A tyrosine stood among the leucines and phenylalanines of a long helical surface on the target, an HTH-type transcriptional regulator from candidate-phyla bacteria. The starting design, a 78-residue minibinder, laid two helices along this surface. All structures and binding effects were predicted by computer, and none was measured.

Target: MNKDLDRIRDSFIESVGELGASLGLNRVTCQLYAVLYLENRPLSLTELSQALHISKGSASINIRNLKEWGAVRPVWRKGAKGDFYQADRNLPAIVKNRVRIGVDKRLTTLQHRLSEISGELERHAGVKNSEEARLFQEYQVQVRNLRRFAEEAARVLELLG

Starting design: SNHEAYVAMLKAEKKAFEKIIEQLKKMLERVEKNIEKLEDKESELSKAARRIGRKIKRVIKELEQIIRDIIFIIELSM

Folding the sequences together gives this model.
């Protein structure tokens, strides 16, 4: 009975780690969350490091990641040494928020890259009597329209978030 | 419902980004054709056109990733 439960527990932890890695997340961070989720009680860094057979330094780094995601919170316990951590169990909301933060960063990068293209086109739009320079002026107009369109789309997505 | 409206708006945003990709791909094709027509392939205009082409390609890749992320959010919301 207990050995079968341990196998199921370990299999779940490994599966969560593999799923997280396939989504571009740190494997150990996701496994540590799975440990906290299954235990459903505050755990110390020592308990967390022992659960995954990792160093306390590694456990500390990965707990920091989970705190940044909003996936765990520190818990104070009277008379206990060190910090304890507990999982937030609303997993769908945590994953959705993490992915949305990534989308927001990509949208910022996108606006920057479109601005770079606009700047490049402006630097070459003033060369007169060249077919290439005329095309750059046409591209300048098109990129401005695309920038506005992308900005509107980004604002709508942010409001949905 | 609010949930259905949320998903529908995410799908609309996905389509908006797909249209931007289409327009950028058409722009990239024109840039590449114009580079082929340039007599002096080492001119500053030729070099600028190639830089713009590379930047457009990177923008398209970022948009494709944004679309994949939006699809994933839609799946998590259903």
């Amino acid at each position: 009975m207990n050995k079968d439960l341990d196998r199921i527990r370990d299999s779940f932890i490994e599966s969560v780690g593999e799923l997280g890695a396939s989504l571009g997340l740190n494997r150990v961070t996701c496994q540590l969350y799975a440990v906290l989720y299954l235990e459903n009680r505050p755990l110390s860094l020592t308990e967390l490091s022992q659960a995954l057979h990792i160093s306390k330094g590694s456990a500390s780094i990965n707990i920091r990641n989970l705190k940044e995601w909003g996936a765990v919170r520190p818990v104070w316990r009277k008379g206990a040494k060190g910090d304890f951590y507990q999982a937030d169990r609303n997993l769908p909301a945590i994953v959705k928020n993490r992915v949305r933060i990534g989308v927001d960063k990509r949208l910022t990068t996108l606006q920057h890259r479109l601005s770079e293209i606009s700047g490049e086109l402006e630097r070459h739009a003033g060369v007169k009597n060249s077919e290439e320079a005329r095309l750059f002026q046409e591209y300048q107009v098109q990129v401005r329209n695309l920038r506005r369109f992308a900005e509107e789309a980004a604002r709508v997505l942010e409001l949905l978030g | 419902s609010n949930h259905e409206a949320y998903v529908a708006m995410l799908k609309a945003e996905k389509k908006a980004f797909e249209k931007i990709i289409e327009q950028l791909k058409k722009m990239l094709e024109r840039v590449e054709k114009n580079i082929e027509k340039l007599e002096d392939k080492e001119s500053e205009l030729s070099k600028a056109a190639r830089r713009i082409g590379r930047k457009i390609k990177r923008v398209i890749k970022e948009l494709e990733q944004i679309i994949r992320d939006i699809i994933f959010i839609i799946e998590l919301s259903m």

Each mutant carried one replacement in the working design, the best binder up to that point.

## Mutant 1: Q23E

Gln23, in the binder's first helix, rested on target Leu146. With Q23E, the complex was predicted to be about as stable as before. Glutamate kept the contact, probably because its shape resembles glutamine's. Gln23 stayed.

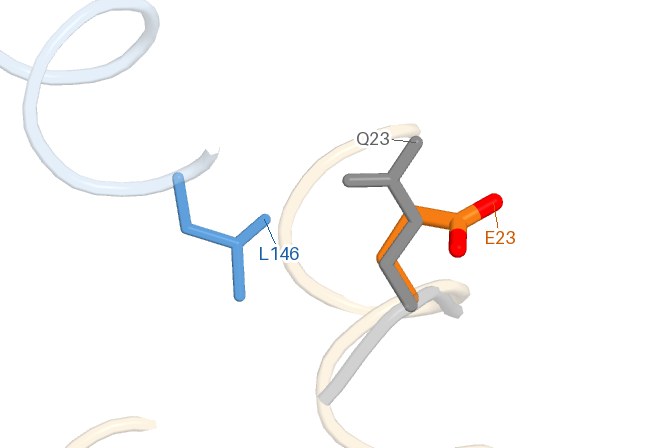
Q23E beside target Leu146, with the old side chain gray, the new one orange and target residues blue. Throughout, dashed lines are the polar contacts of just the one model drawn; the discussion ignores those that don't recur across predictions.

## Mutant 2: R58F

Arg58, in the binder's second helix, lay against the like-charged target Arg113. With R58F in place, the modelled binder roughly matched the working design. Phenylalanine kept the packing without the charge, suggesting that the repulsion had cost little. Arg58 stayed.

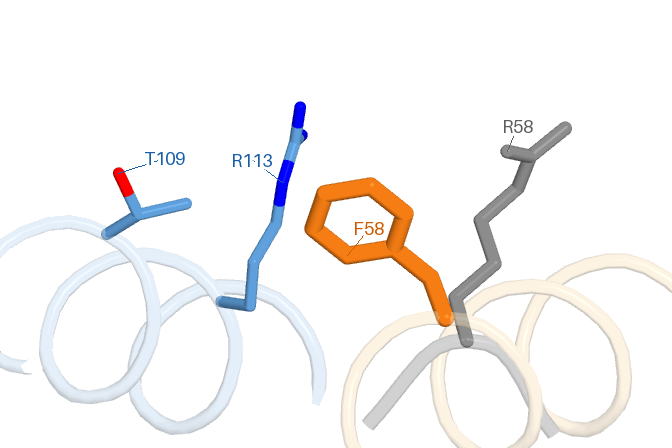
R58F with target Thr109 and Arg113.

## Mutant 3: N2D

Asn2, at the start of the binder's first helix, had no lasting target contact. N2D left predicted stability essentially unchanged. Aspartate was likewise out of reach, which probably made its charge irrelevant. Asn2 stayed.

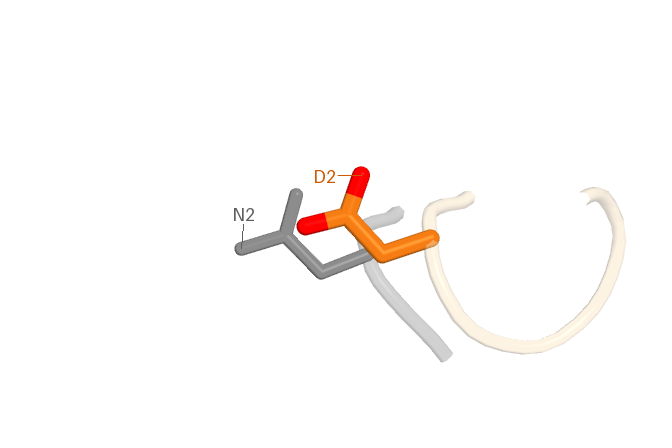
N2D, with no target residue near enough to draw.

## Mutant 4: L76R

Leu76, near the end of the binder's second helix, touched target Val95 and Lys96. Once the binder acquired L76R, the predicted complex was far less stable, and its pose was uncertain. Arginine probably spoiled a nonpolar contact while bringing positive charge beside the lysine. Leu76 stayed.

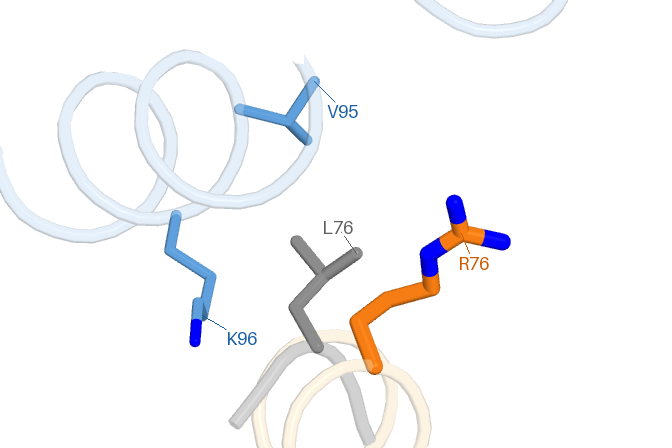
L76R with target Val95 and Lys96.

## Mutant 5: V59M

Val59, midway along the binder's second helix, nestled against target Leu110, Arg113 and Leu114. Carrying V59M, the binder was predicted to perform about as well as the working design. Methionine kept these contacts and reached target Ile117. Its flexible chain apparently fitted, but without net benefit. Val59 stayed.

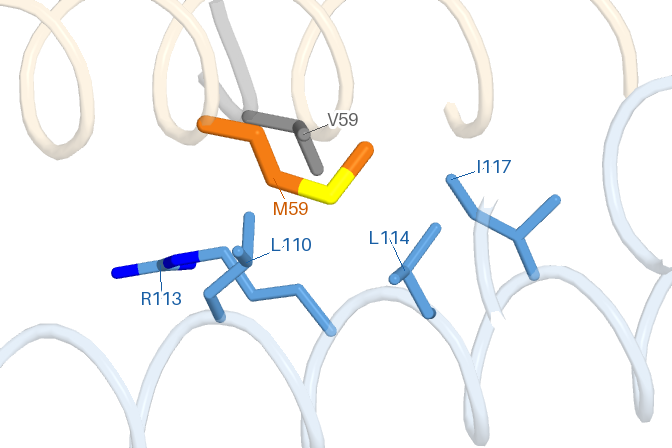
V59M with target Leu110, Arg113, Leu114 and Ile117.

## Mutant 6: Q65T

Gln65, in the binder's second helix, leaned on target Arg106. The computed outcome of Q65T was little change in stability. Threonine still reached the arginine, so glutamine's length seemed unnecessary. Gln65 stayed.

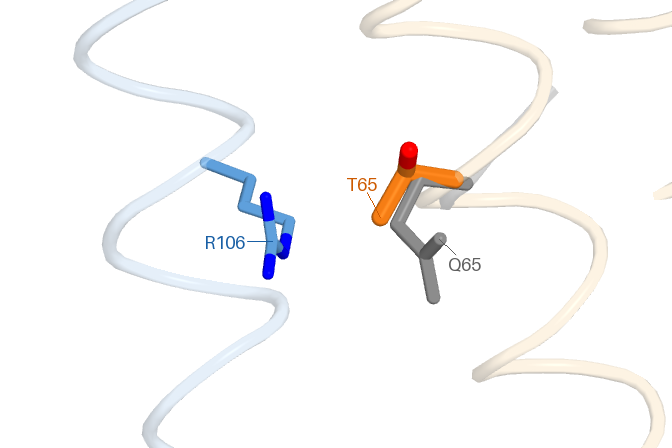
Q65T beside target Arg106.

## Mutant 7: V59Y

This replacement returned to binder Val59 and its contacts with target Leu110, Arg113 and Leu114. With V59Y, the complex was expected to be much less stable. No reliable pose emerged. Unlike methionine, a rigid ring probably could not bend to fit between the helices. Val59 stayed.

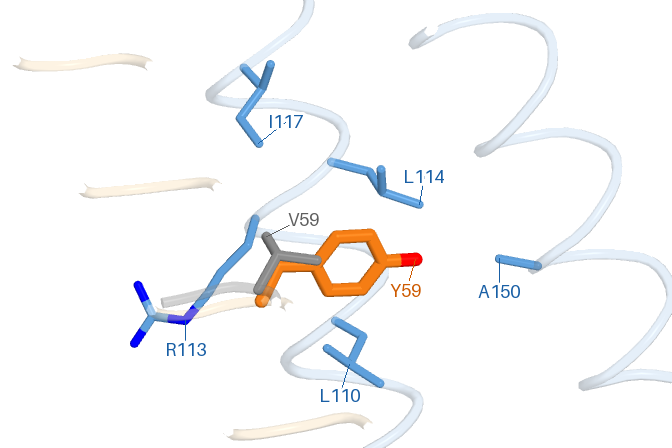
V59Y with target Leu110, Arg113, Leu114, Ile117 and Ala150.

## Mutant 8: E62F

Glu62, in the binder's second helix, formed a salt bridge with target Arg106. With E62F in place, the modelled binder underperformed the working design and could not be placed with confidence. Losing the charge pair, adding a bulky ring, or both may have been responsible. Glu62 stayed.

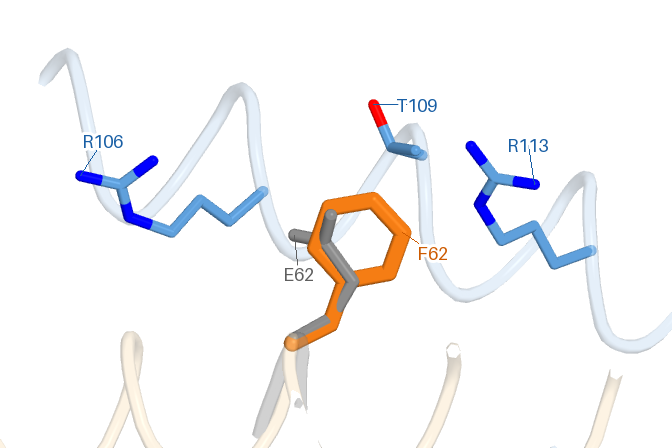
E62F with target Arg106, Thr109 and Arg113.

## Mutant 9: V59A

Binder Val59 still sat against target Leu110, Arg113 and Leu114. V59A stabilized the predicted complex. Alanine only grazed those residues, but binder Lys55 gained packing on target Glu116, and binder Ile66 on target Leu110. Space here seemed tight: methionine could adapt, tyrosine could not, and alanine perhaps let the neighbors settle closer. This mutant became the working design.

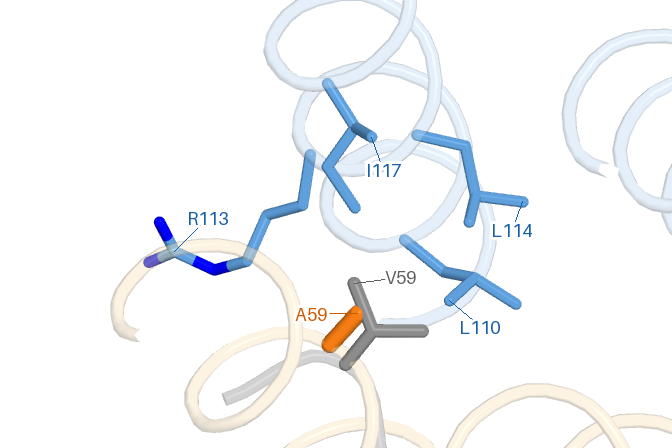
V59A with target Leu110, Arg113, Leu114 and Ile117.

## Mutant 10: L24K

Leu24, in the binder's first helix, contacted target Leu114 and Leu146. Once the binder acquired L24K, the predicted complex was far more stable. Lysine made no persistent target contact, and the pose shifted. Binder Met9 moved from target Leu160 to Leu159, binder Tyr6 left target Leu160, and binder Phe17 and Glu13 approached target Glu152, the latter despite its like charge.

Lysine, which resists burial, may have steered the binder into a better overall fit, though the individual contacts did not explain so large a gain. The working design now carried V59A+L24K.

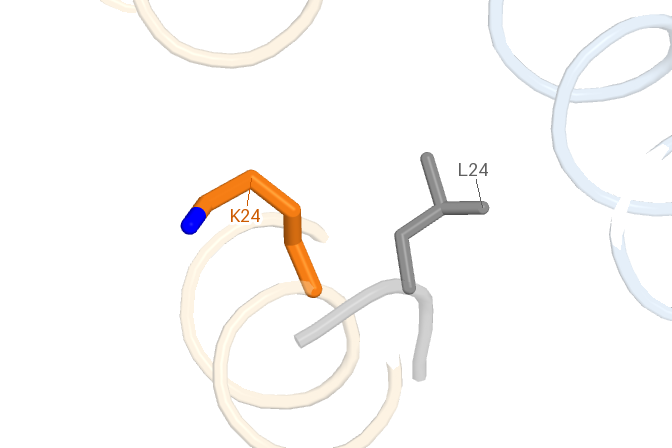
L24K, with the old binder laid onto the new pose and no target residue near enough to draw.

## Mutant 11: K55R

Lys55, in the binder's second helix, lay on target Ile117 and formed a salt bridge with target Glu120. Carrying K55R, the binder was predicted to be roughly level with the working design. Arginine kept both interactions and also bridged to target Glu116. Exposed charge pairs often add little, which may have applied here. Lys55 stayed.

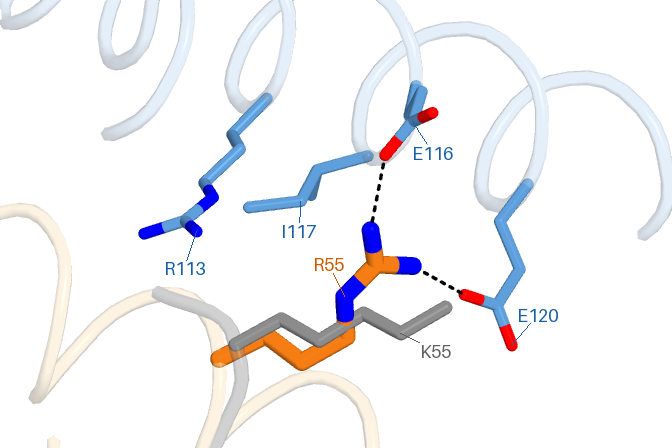
K55R with target Arg113, Glu116, Ile117 and Glu120.

## Mutant 12: S46A

Ser46, early in the binder's second helix, hydrogen-bonded to target Glu132. S46A left the computed stability much as it was. Alanine lost the bond and only brushed the glutamate, suggesting that the hydroxyl was dispensable. Ser46 stayed.

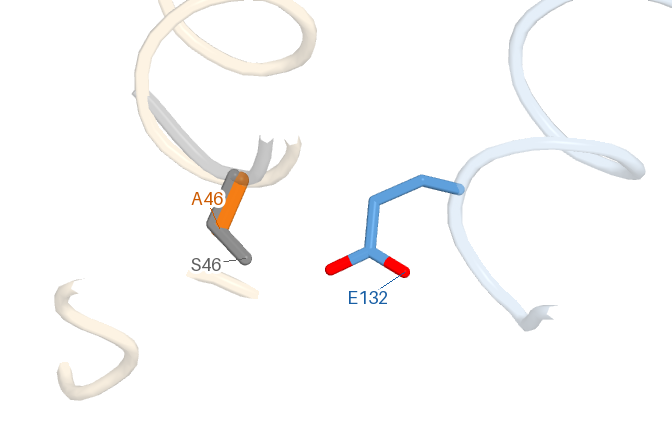
S46A beside target Glu132.

## Mutant 13: Q65W

Binder Gln65 now made only glancing contact with target Arg106. With Q65W, the complex was expected to be about as stable as before. Tryptophan also just skimmed the arginine. Together with the threonine result, this suggested a peripheral position with room to spare. Gln65 stayed.

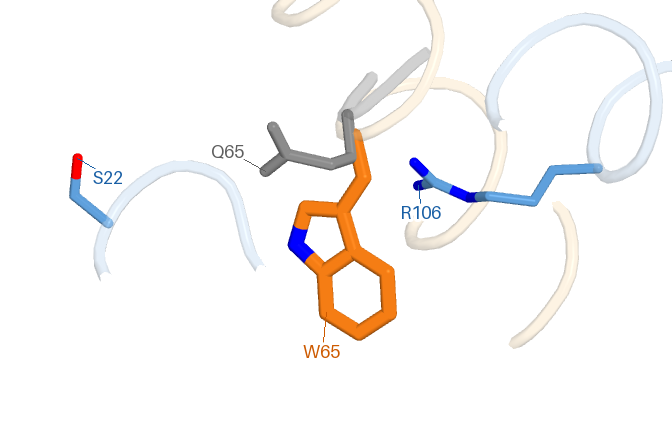
Q65W with target Ser22 and Arg106.

## Mutant 14: R30K

Arg30, in the binder's first helix, now packed against target Glu138 and formed a salt bridge with it. With R30K in place, the modelled binder approximately matched the working design. Lysine kept the packing but lost the bridge, which therefore seemed to contribute little. Arg30 stayed.

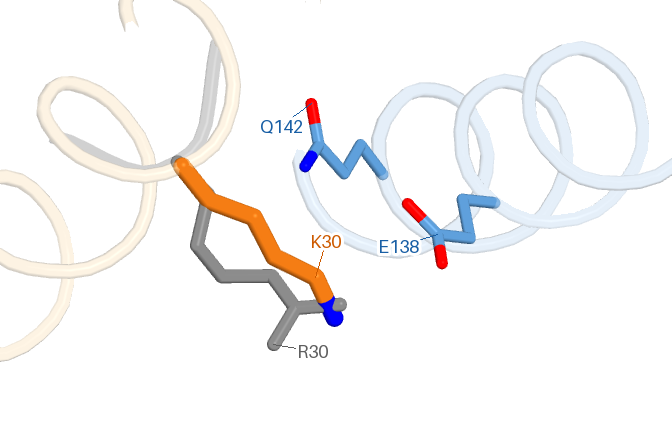
R30K with target Glu138 and Gln142.

## Mutant 15: S46H

Binder Ser46 still held its hydrogen bond to target Glu132. S46H strongly destabilized the predicted complex. Histidine kept the bond and added packing on the glutamate, so the contacts did not explain the loss. Since alanine was tolerated, the ring's bulk was a possible cause. Ser46 stayed.

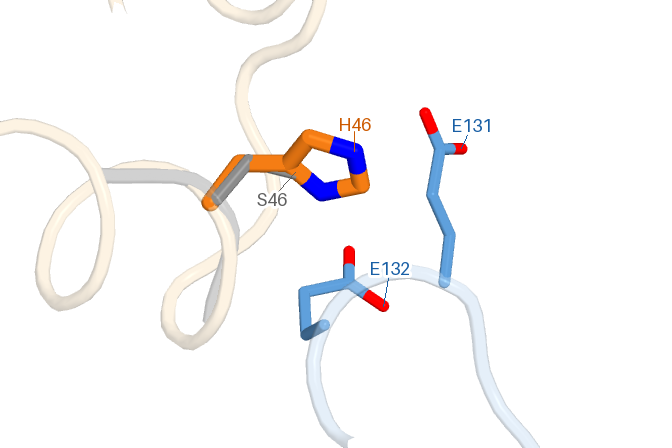
S46H with target Glu131 and Glu132.

## Mutant 16: I52L

Ile52, in the binder's second helix, sat among target Glu120, Leu121, Phe136 and Tyr139. Once the binder acquired I52L, predicted stability remained about the same. Leucine touched the same residues, so this largely nonpolar patch apparently accepted either branching pattern. Ile52 stayed.

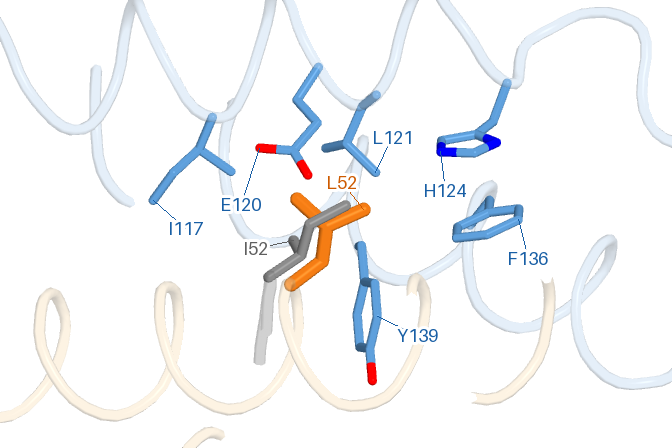
I52L with target Ile117, Glu120, Leu121, His124, Phe136 and Tyr139.

## Mutant 17: L63A

Leu63, in the binder's second helix, met target Leu110, Leu146 and Phe149. Carrying L63A, the binder was predicted to roughly equal the working design. Alanine retained only the phenylalanine contact, while binder Phe17 reached target Phe149 and binder Lys24 reached target Leu146. This repacking may have offset the loss. Leu63 stayed.

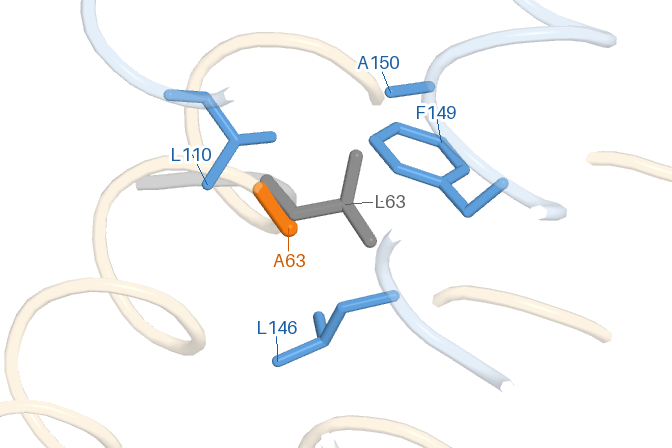
L63A with target Leu110, Leu146, Phe149 and Ala150.

## The resulting design

The best design carried V59A+L24K. It was predicted to bind far better than the starting design, with a confidently modelled interface.

Final design: SNHEAYVAMLKAEKKAFEKIIEQKKKMLERVEKNIEKLEDKESELSKAARRIGRKIKRAIKELEQIIRDIIFIIELSM

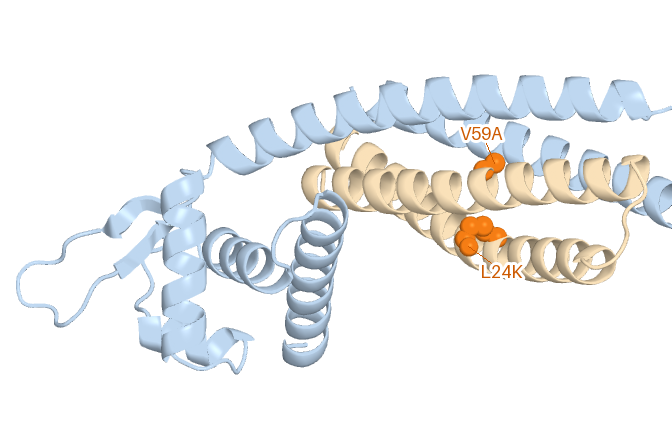
The final complex, with the target pale blue, the binder pale orange and the changed side chains as orange spheres.

## What the target wanted

The predictions favored a long nonpolar face on the binder. Its Leu45, Ile52 and Ile56 covered the region around target Phe136 and Tyr139. Binder Phe17, Ile20, Met27, Ile60, Leu63 and Ile66 lined the middle, including target Leu110, Leu146, Phe149 and Ala153. Binder Phe72, Ile73 and Leu76 held the far end, near target Phe12, Leu19 and Lys96. Most of these roles were inferred from contacts alone; position 52 also accepted leucine, and 63 alanine.

Complementary charges bordered this face, with binder Arg51 and Lys55 paired to target Glu120, and binder Asp69 to target Arg106. Binder positions 2, 23, 30, 55, 58 and 65 tolerated the replacements tried.

Above all, the predictions favored a small alanine at binder position 59 and lysine over leucine at 24, neither of which made close target contacts itself. They also favored keeping 46 small, 62 a glutamate and 76 nonpolar. The side chains to avoid were tyrosine at 59, histidine at 46, phenylalanine at 62 and arginine at 76.